# Side-chain swaps in a minibinder against a DUF4468 protein

The target was a DUF4468 domain-containing protein from Bacteroidota.

Target sequence: MKSIPLVALILLSSGLFAQDLAELDRRNGFKDLKLGTPIDSVQGAVFKKEIKEKNEFPAKLYEVENDAYKTIGEVRVKKIEVKTYKDKVYEIIVITQKDIRLMKGMEKSFGKPAYMTPTDSYNWNTKTLSLTFRDHSKNELRLTYRCYPLLQQMRLDKGKKIDDIAADF

Starting binder: ETQVAEIMRELLPALEGVKEKNGPGVDLQALVDEFEAALKKVDAQGREITDDEIQDAFDEAAYIVLNSQ

In silico complex, binder last:
Amino acid sequence: MKSIPLVALILLSSGLFAQDLAELDRRNGFKDLKLGTPIDSVQGAVFKKEIKEKNEFPAKLYEVENDAYKTIGEVRVKKIEVKTYKDKVYEIIVITQKDIRLMKGMEKSFGKPAYMTPTDSYNWNTKTLSLTFRDHSKNELRLTYRCYPLLQQMRLDKGKKIDDIAADF
Amino acid sequence: ETQVAEIMRELLPALEGVKEKNGPGVDLQALVDEFEAALKKVDAQGREITDDEIQDAFDEAAYIVLNSQ
Repeated sequence: MKSIPLVALILLSSGLFAQDLAELDRRNGFKDLKLGTPIDSVQGAVFKKEIKEKNEFPAKLYEVENDAYKTIGEVRVKKIEVKTYKDKVYEIIVITQKDIRLMKGMEKSFGKPAYMTPTDSYNWNTKTLSLTFRDHSKNELRLTYRCYPLLQQMRLDKGKKIDDIAADF
Repeated sequence: ETQVAEIMRELLPALEGVKEKNGPGVDLQALVDEFEAALKKVDAQGREITDDEIQDAFDEAAYIVLNSQ
């Protein structure tokens, strides 16, 4: 079991159940690239195309070109993409070289993931975000961060569109 | 066995993991119900549910339940 000094903090309260996930919530993204932030604040973002999230919500795809994001420790980062809704980052996709040590580092930082057999992926789910680790291709890994508050905003915006239609009848 | 039932059975351990990691106040039955509901919407399309669709449904269920309090 994890400790801080490791044993002392485990003993502090029953609230320690979500302690590993608290670090993931605190980081809220990849390095200083944070979920929920305006795209204009993302250094190196290059617009690529308009997309539709869930085939419904207009969103934009950017590639991020920034030397600060070229590695995770010794593991090379090959590509970073971000998706925005109303100009705020709701998804961060990090493609890396394949390296079996990456999962060990993620477990050290965030605790053990839940494995999802049908998708062959490893998942951390917090109150504010999800992080998914899986194969991207034969020689690449994919990390995907998703922002729950912005995904909720999409749901609320859909509900308002329906209410506006109902109001006109 | 339907594809939704098969996915639900295979993913129950992952839903249990969400509850375990997020604390005793998390309602596992709500996680199961929300995930199943999300999968049924996708299943209504009449084709095989994709990995991305499973992931989206799982994340939606976790989001809804973890923030329902």

All structures and binding effects here were predicted by a model, so none should be taken as an experimental result.

## Asparagine in place of Asp59

This swap in binder helix 3 yielded a mutant predicted to grip the target more firmly than the starting design. Aspartate had formed a salt bridge with target Arg146 and a hydrogen bond with Ser130. Asparagine gave up the bridge but hydrogen-bonded to target Asn123, Asn125, Ser130 and Tyr148. An amide both donates and accepts hydrogen bonds, which probably suited this polar patch. The mutant became the reference, the best design so far and the base for further swaps.

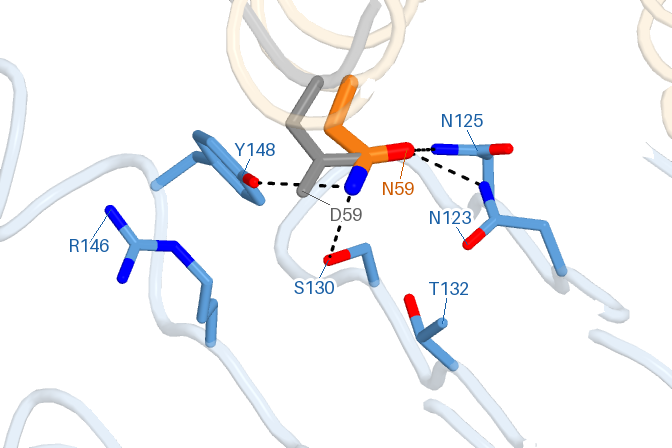
Asparagine (orange) in place of Asp59 (gray), with target Asn123, Asn125, Ser130, Arg146 and Tyr148 (blue). Dashes in these pictures mark polar contacts in a single prediction; some don't hold up in repeat predictions, and the text doesn't count them.

## Tyrosine in place of Glu10

Given this helix 1 swap, the mutant was expected to fall short of the reference in binding. Both side chains rested against target Pro118, so the contacts did not explain the drop. Glu10 stayed.

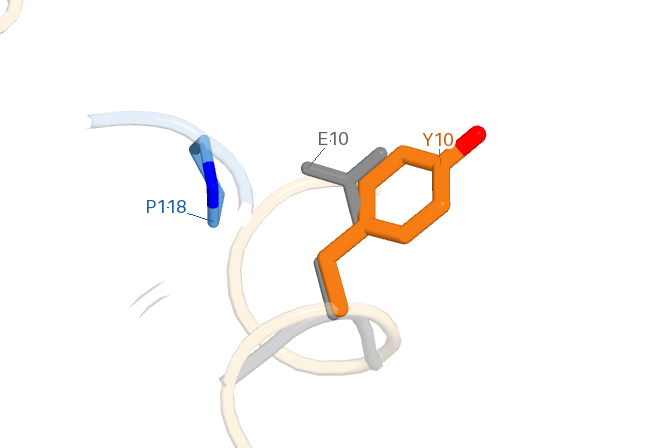
Tyrosine in place of Glu10, with target Pro118.

## Aspartate in place of Tyr63

This helix 3 swap was likely a major setback. Tyrosine had lain against target Lys127, Tyr148, Pro149 and Gln152. Aspartate kept a hydrogen bond to Gln152 but no longer reached Lys127 or Pro149. It also paired with target Arg155, while binder Glu60 lost its own bridge to that residue. The new charge pair apparently could not replace the ring's packing, and tyrosine was retained.

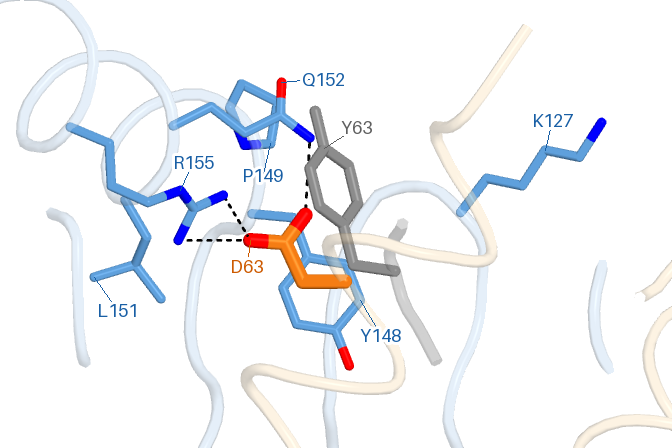
Aspartate in place of Tyr63, with target Lys127, Tyr148, Pro149, Gln152 and Arg155.

## Glutamine in place of Lys21

According to the prediction, this helix 1 swap made the binder better at holding the target. Lysine had touched target Leu21 and Lys112 and hydrogen-bonded to the Lys112 backbone. Glutamine kept that bond and added others to the backbone of target Asn123 and Asn125, suggesting that its amide matched the exposed main chain well. This mutant, carrying Gln21 and Asn59, became the reference.

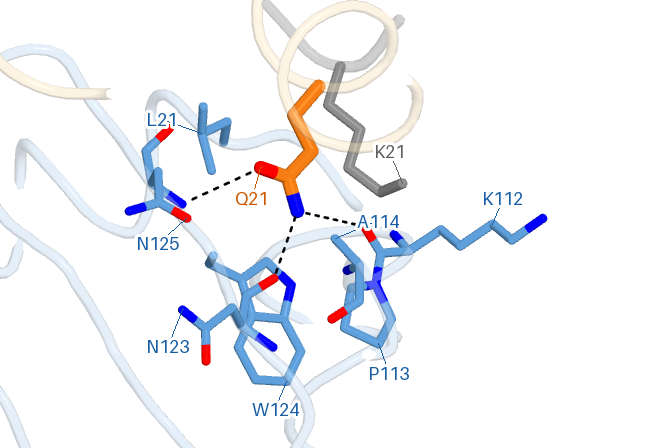
Glutamine in place of Lys21, with target Leu21, Lys112, Asn123 and Asn125.

## Glutamate in place of Val18

In the model, this helix 1 swap rendered the binder far less potent. Valine had sat against target Asn125, whereas glutamate found no lasting partner. The binder shifted, and its Gln21 lost all its bonds to the target backbone. A charge here may have disturbed that neighboring network. Val18 was kept.

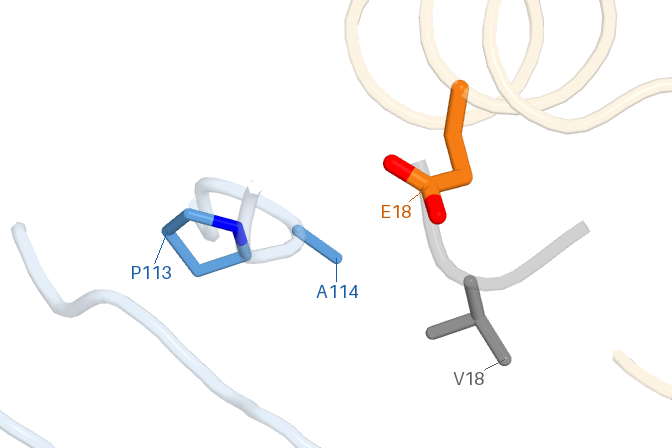
Glutamate in place of Val18, with target Pro113 and Ala114 and the old binder overlaid on the new pose.

## Phenylalanine in place of Tyr63

This swap yielded a binder predicted to grip about as firmly as the reference. Phenylalanine lost the hydrogen bond to target Gln152 but preserved all of tyrosine's packing, so the ring seemed to matter more than the hydroxyl. The reference was unchanged.

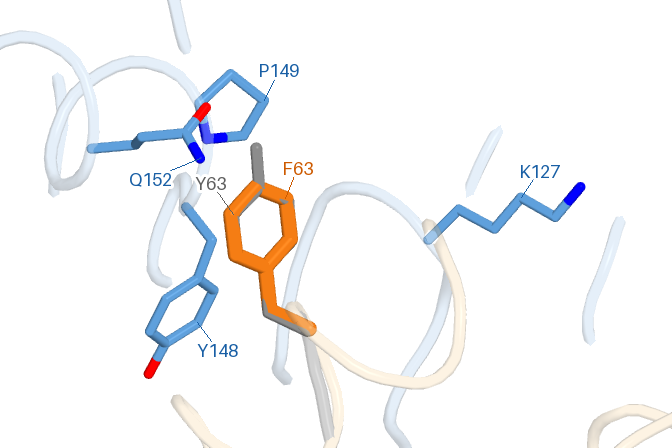
Phenylalanine in place of Tyr63, with target Lys127, Tyr148, Pro149 and Gln152.

## Phenylalanine in place of Leu66, glutamine in place of Asn67

Given these swaps near the end of helix 3, the mutant was expected to bind far more weakly than the reference. Phenylalanine covered target Asn125, Thr126 and Lys127, as leucine had. Asn67 had hydrogen-bonded to the target's Lys127 backbone, but the longer glutamine made no stable contact. Binder Glu60 also let go of target Lys54 and Tyr148. The lost backbone bond was a plausible cause, although neither swap was tested alone. Both were dropped.

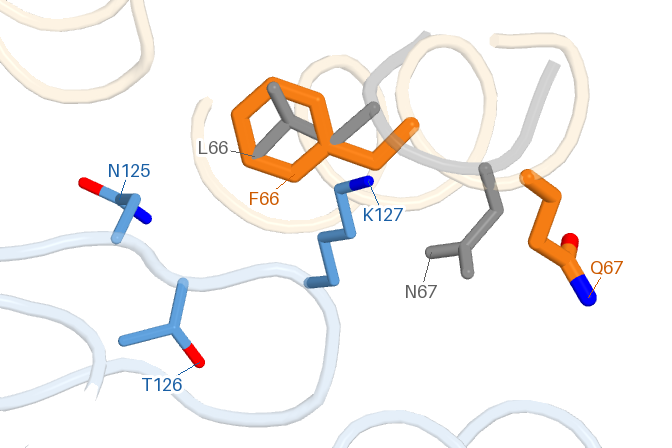
Phenylalanine and glutamine in place of Leu66 and Asn67, with target Asn125, Thr126 and Lys127.

## Leucine in place of Tyr63

This swap was likely a setback. Leucine still met target Tyr148 and Gln152 but lost Lys127, Pro149 and the hydrogen bond. Taken with the aspartate and phenylalanine mutants, this suggested that hydrophobicity went only partway and that a broad aromatic ring fitted best. Tyr63 remained.

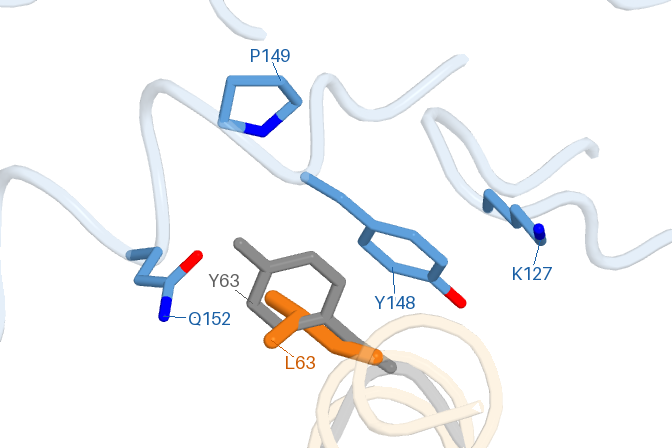
Leucine in place of Tyr63, with target Lys127, Tyr148, Pro149 and Gln152.

## Lysine in place of Ala62

According to the prediction, this helix 3 swap made the binder much worse at holding the target. Alanine's methyl group had nestled against target Asn125, and with lysine the binder could not be placed reliably. There was probably too little room for a long, charged side chain, and alanine stayed.

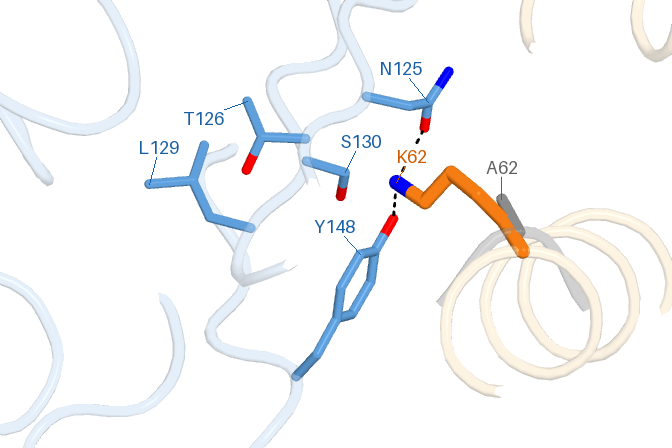
Lysine in place of Ala62, with target Asn125, Thr126, Leu129, Ser130 and Tyr148.

## Valine in place of Glu10, isoleucine in place of Phe58

Together these swaps rendered the binder less potent in the model. Valine still touched target Pro118, and isoleucine, on helix 3, still touched target Met116, but binder Ile54 parted from target Thr119. Methionine often packs well against aromatic rings, so losing Phe58 may have hurt, though the two effects could not be separated. Neither swap was kept.

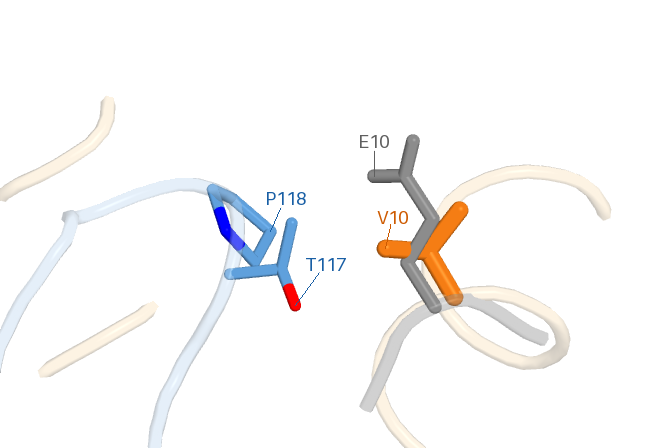
Valine in place of Glu10, with target Thr117 and Pro118.

## Tyrosine in place of Gln55

This helix 3 swap yielded a binder computed to grip about as firmly as the reference. Glutamine had touched target Met116 and hydrogen-bonded to Ser121 and Asn123. Tyrosine instead lay against target Thr132 and Arg146, with a hydrogen bond to Thr132. It looked like an even trade, and the reference stood.

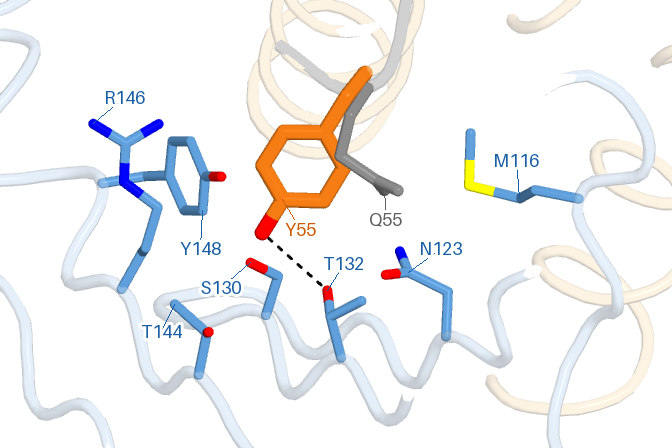
Tyrosine in place of Gln55, with target Met116, Asn123, Thr132 and Arg146.

## Leucine in place of Asp51

This swap early in helix 3 was likely a wash. Aspartate had leaned on target Thr119, while leucine met target Pro118. Asp51 had no salt bridge to lose in this reference, which may explain the tolerance. The swap was not carried forward.

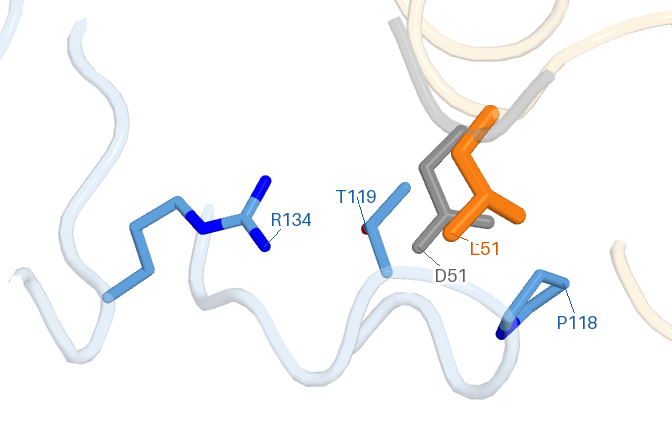
Leucine in place of Asp51, with target Pro118, Thr119 and Arg134.

## Tryptophan in place of Gln21, glutamate in place of Asp56

According to the prediction, this pair made the binder far worse at holding the target. Gln21 had bonded to the target backbone, and Asp56, on helix 3, had touched target Lys54. The mutant had no trustworthy bound arrangement. A bulky indole would struggle to reproduce glutamine's bonds, but glutamate could also have contributed. Both were discarded.

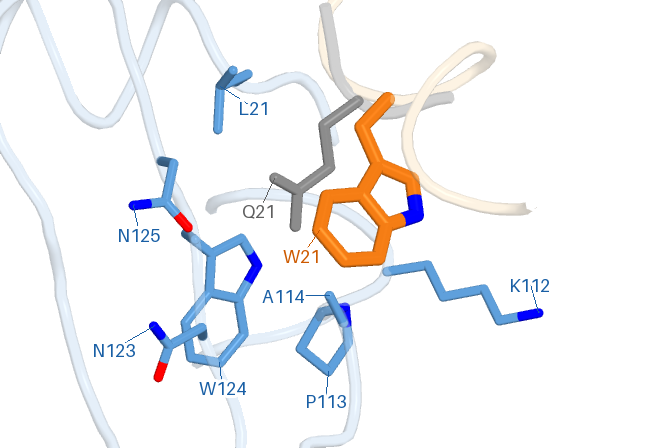
Tryptophan in place of Gln21, overlaid on the earlier pose, with target Lys112, Asn123, Trp124 and Asn125.

## Methionine in place of Leu66

This swap rendered the binder less potent in the prediction. Methionine reached target Asn125, Thr126 and Lys127 just as leucine had, although binder Glu60 lost touch with target Tyr148. The contacts offered no clear explanation; methionine's greater flexibility may have carried a cost. Leucine was retained.

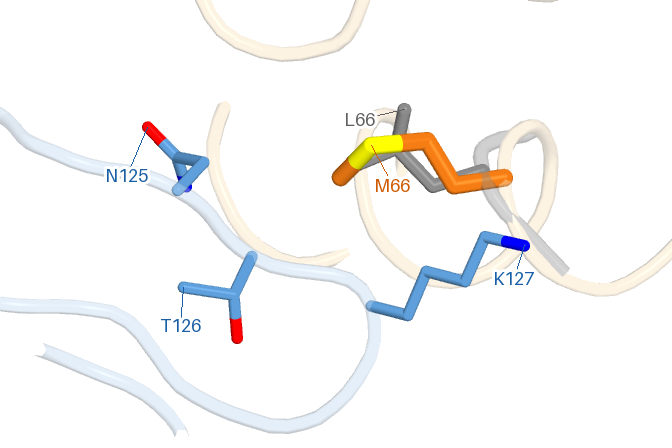
Methionine in place of Leu66, with target Asn125, Thr126 and Lys127.

## Glycine in place of Leu11, isoleucine in place of Gln55

These swaps yielded a binder predicted to grip more firmly than the reference. On helix 1, glycine only grazed target Met116 and Pro118, where leucine had packed. Isoleucine exchanged glutamine's hydrogen bonds for packing against target Thr119, Ser121, Thr132 and Arg134.

Meanwhile, Phe35 on binder helix 2 reached target Met116, and binder Asp51 formed a salt bridge with target Arg134. Binder Val18 and Asp56 lost their packing against target Asn125 and Lys54, respectively. Removing leucine may have made room for a closer fit around isoleucine, but neither swap could be credited alone. Both entered the reference.

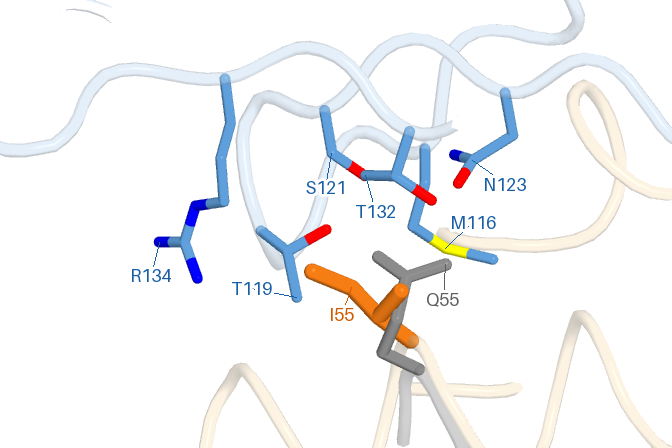
Isoleucine in place of Gln55, with target Met116, Thr119, Ser121, Thr132 and Arg134.

## Tyrosine in place of Glu20, leucine in place of Asn22

Given these helix 1 swaps, the mutant was expected to fall short of the reference in binding. Glu20 had only brushed target Phe17 and Lys112, and tyrosine held no persistent contact. Leucine touched target Leu21 but could not make asparagine's hydrogen bond to the target's Asn125 backbone. That loss was the likelier cause, although the pairing left it uncertain. Neither was kept.

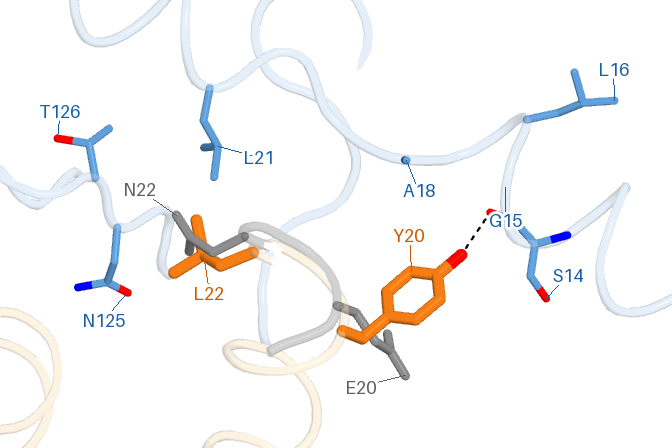
Tyrosine and leucine in place of Glu20 and Asn22, with target Leu21, Asn125 and Thr126.

## The resulting design and what this target wants

The best design carried glycine in place of Leu11, glutamine in place of Lys21, isoleucine in place of Gln55 and asparagine in place of Asp59. It was predicted to bind far better than the start, with a confidently modelled interface.

Final binder: ETQVAEIMREGLPALEGVKEQNGPGVDLQALVDEFEAALKKVDAQGREITDDEIIDAFNEAAYIVLNSQ

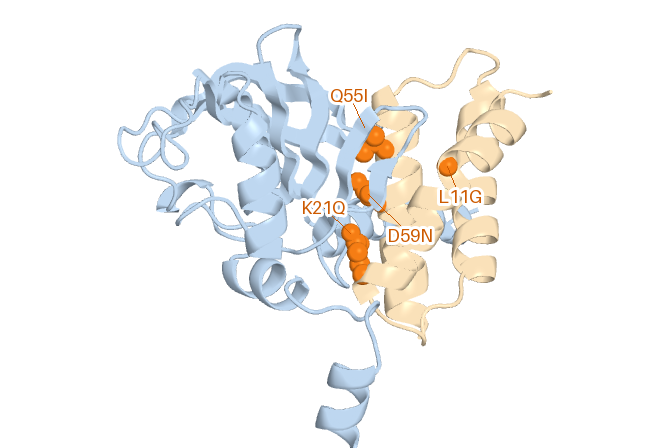
The final complex, with the target pale blue, the binder pale orange and side chains that differ from the start as orange spheres.

The predictions favored neutral amides at binder positions 21 and 59, facing the target's backbone and polar side chains around Asn125 and Ser130. Paired swaps suggested, less directly, keeping binder Asn22 and Asn67 for their backbone bonds. For packing, the model preferred an aromatic ring at 63 against target Tyr148 and Pro149, a small residue at 62, leucine at 66, valine at 18 and possibly phenylalanine at 58. Glycine at 11 and isoleucine at 55 were favored as a pair.

Binder acids at 51, 52, 56 and 60 paired with the target's basic residues in the final model, but the predictions argued against adding charge at packing sites: glutamate at 18, lysine at 62 and aspartate at 63 were the clearest single swaps to avoid.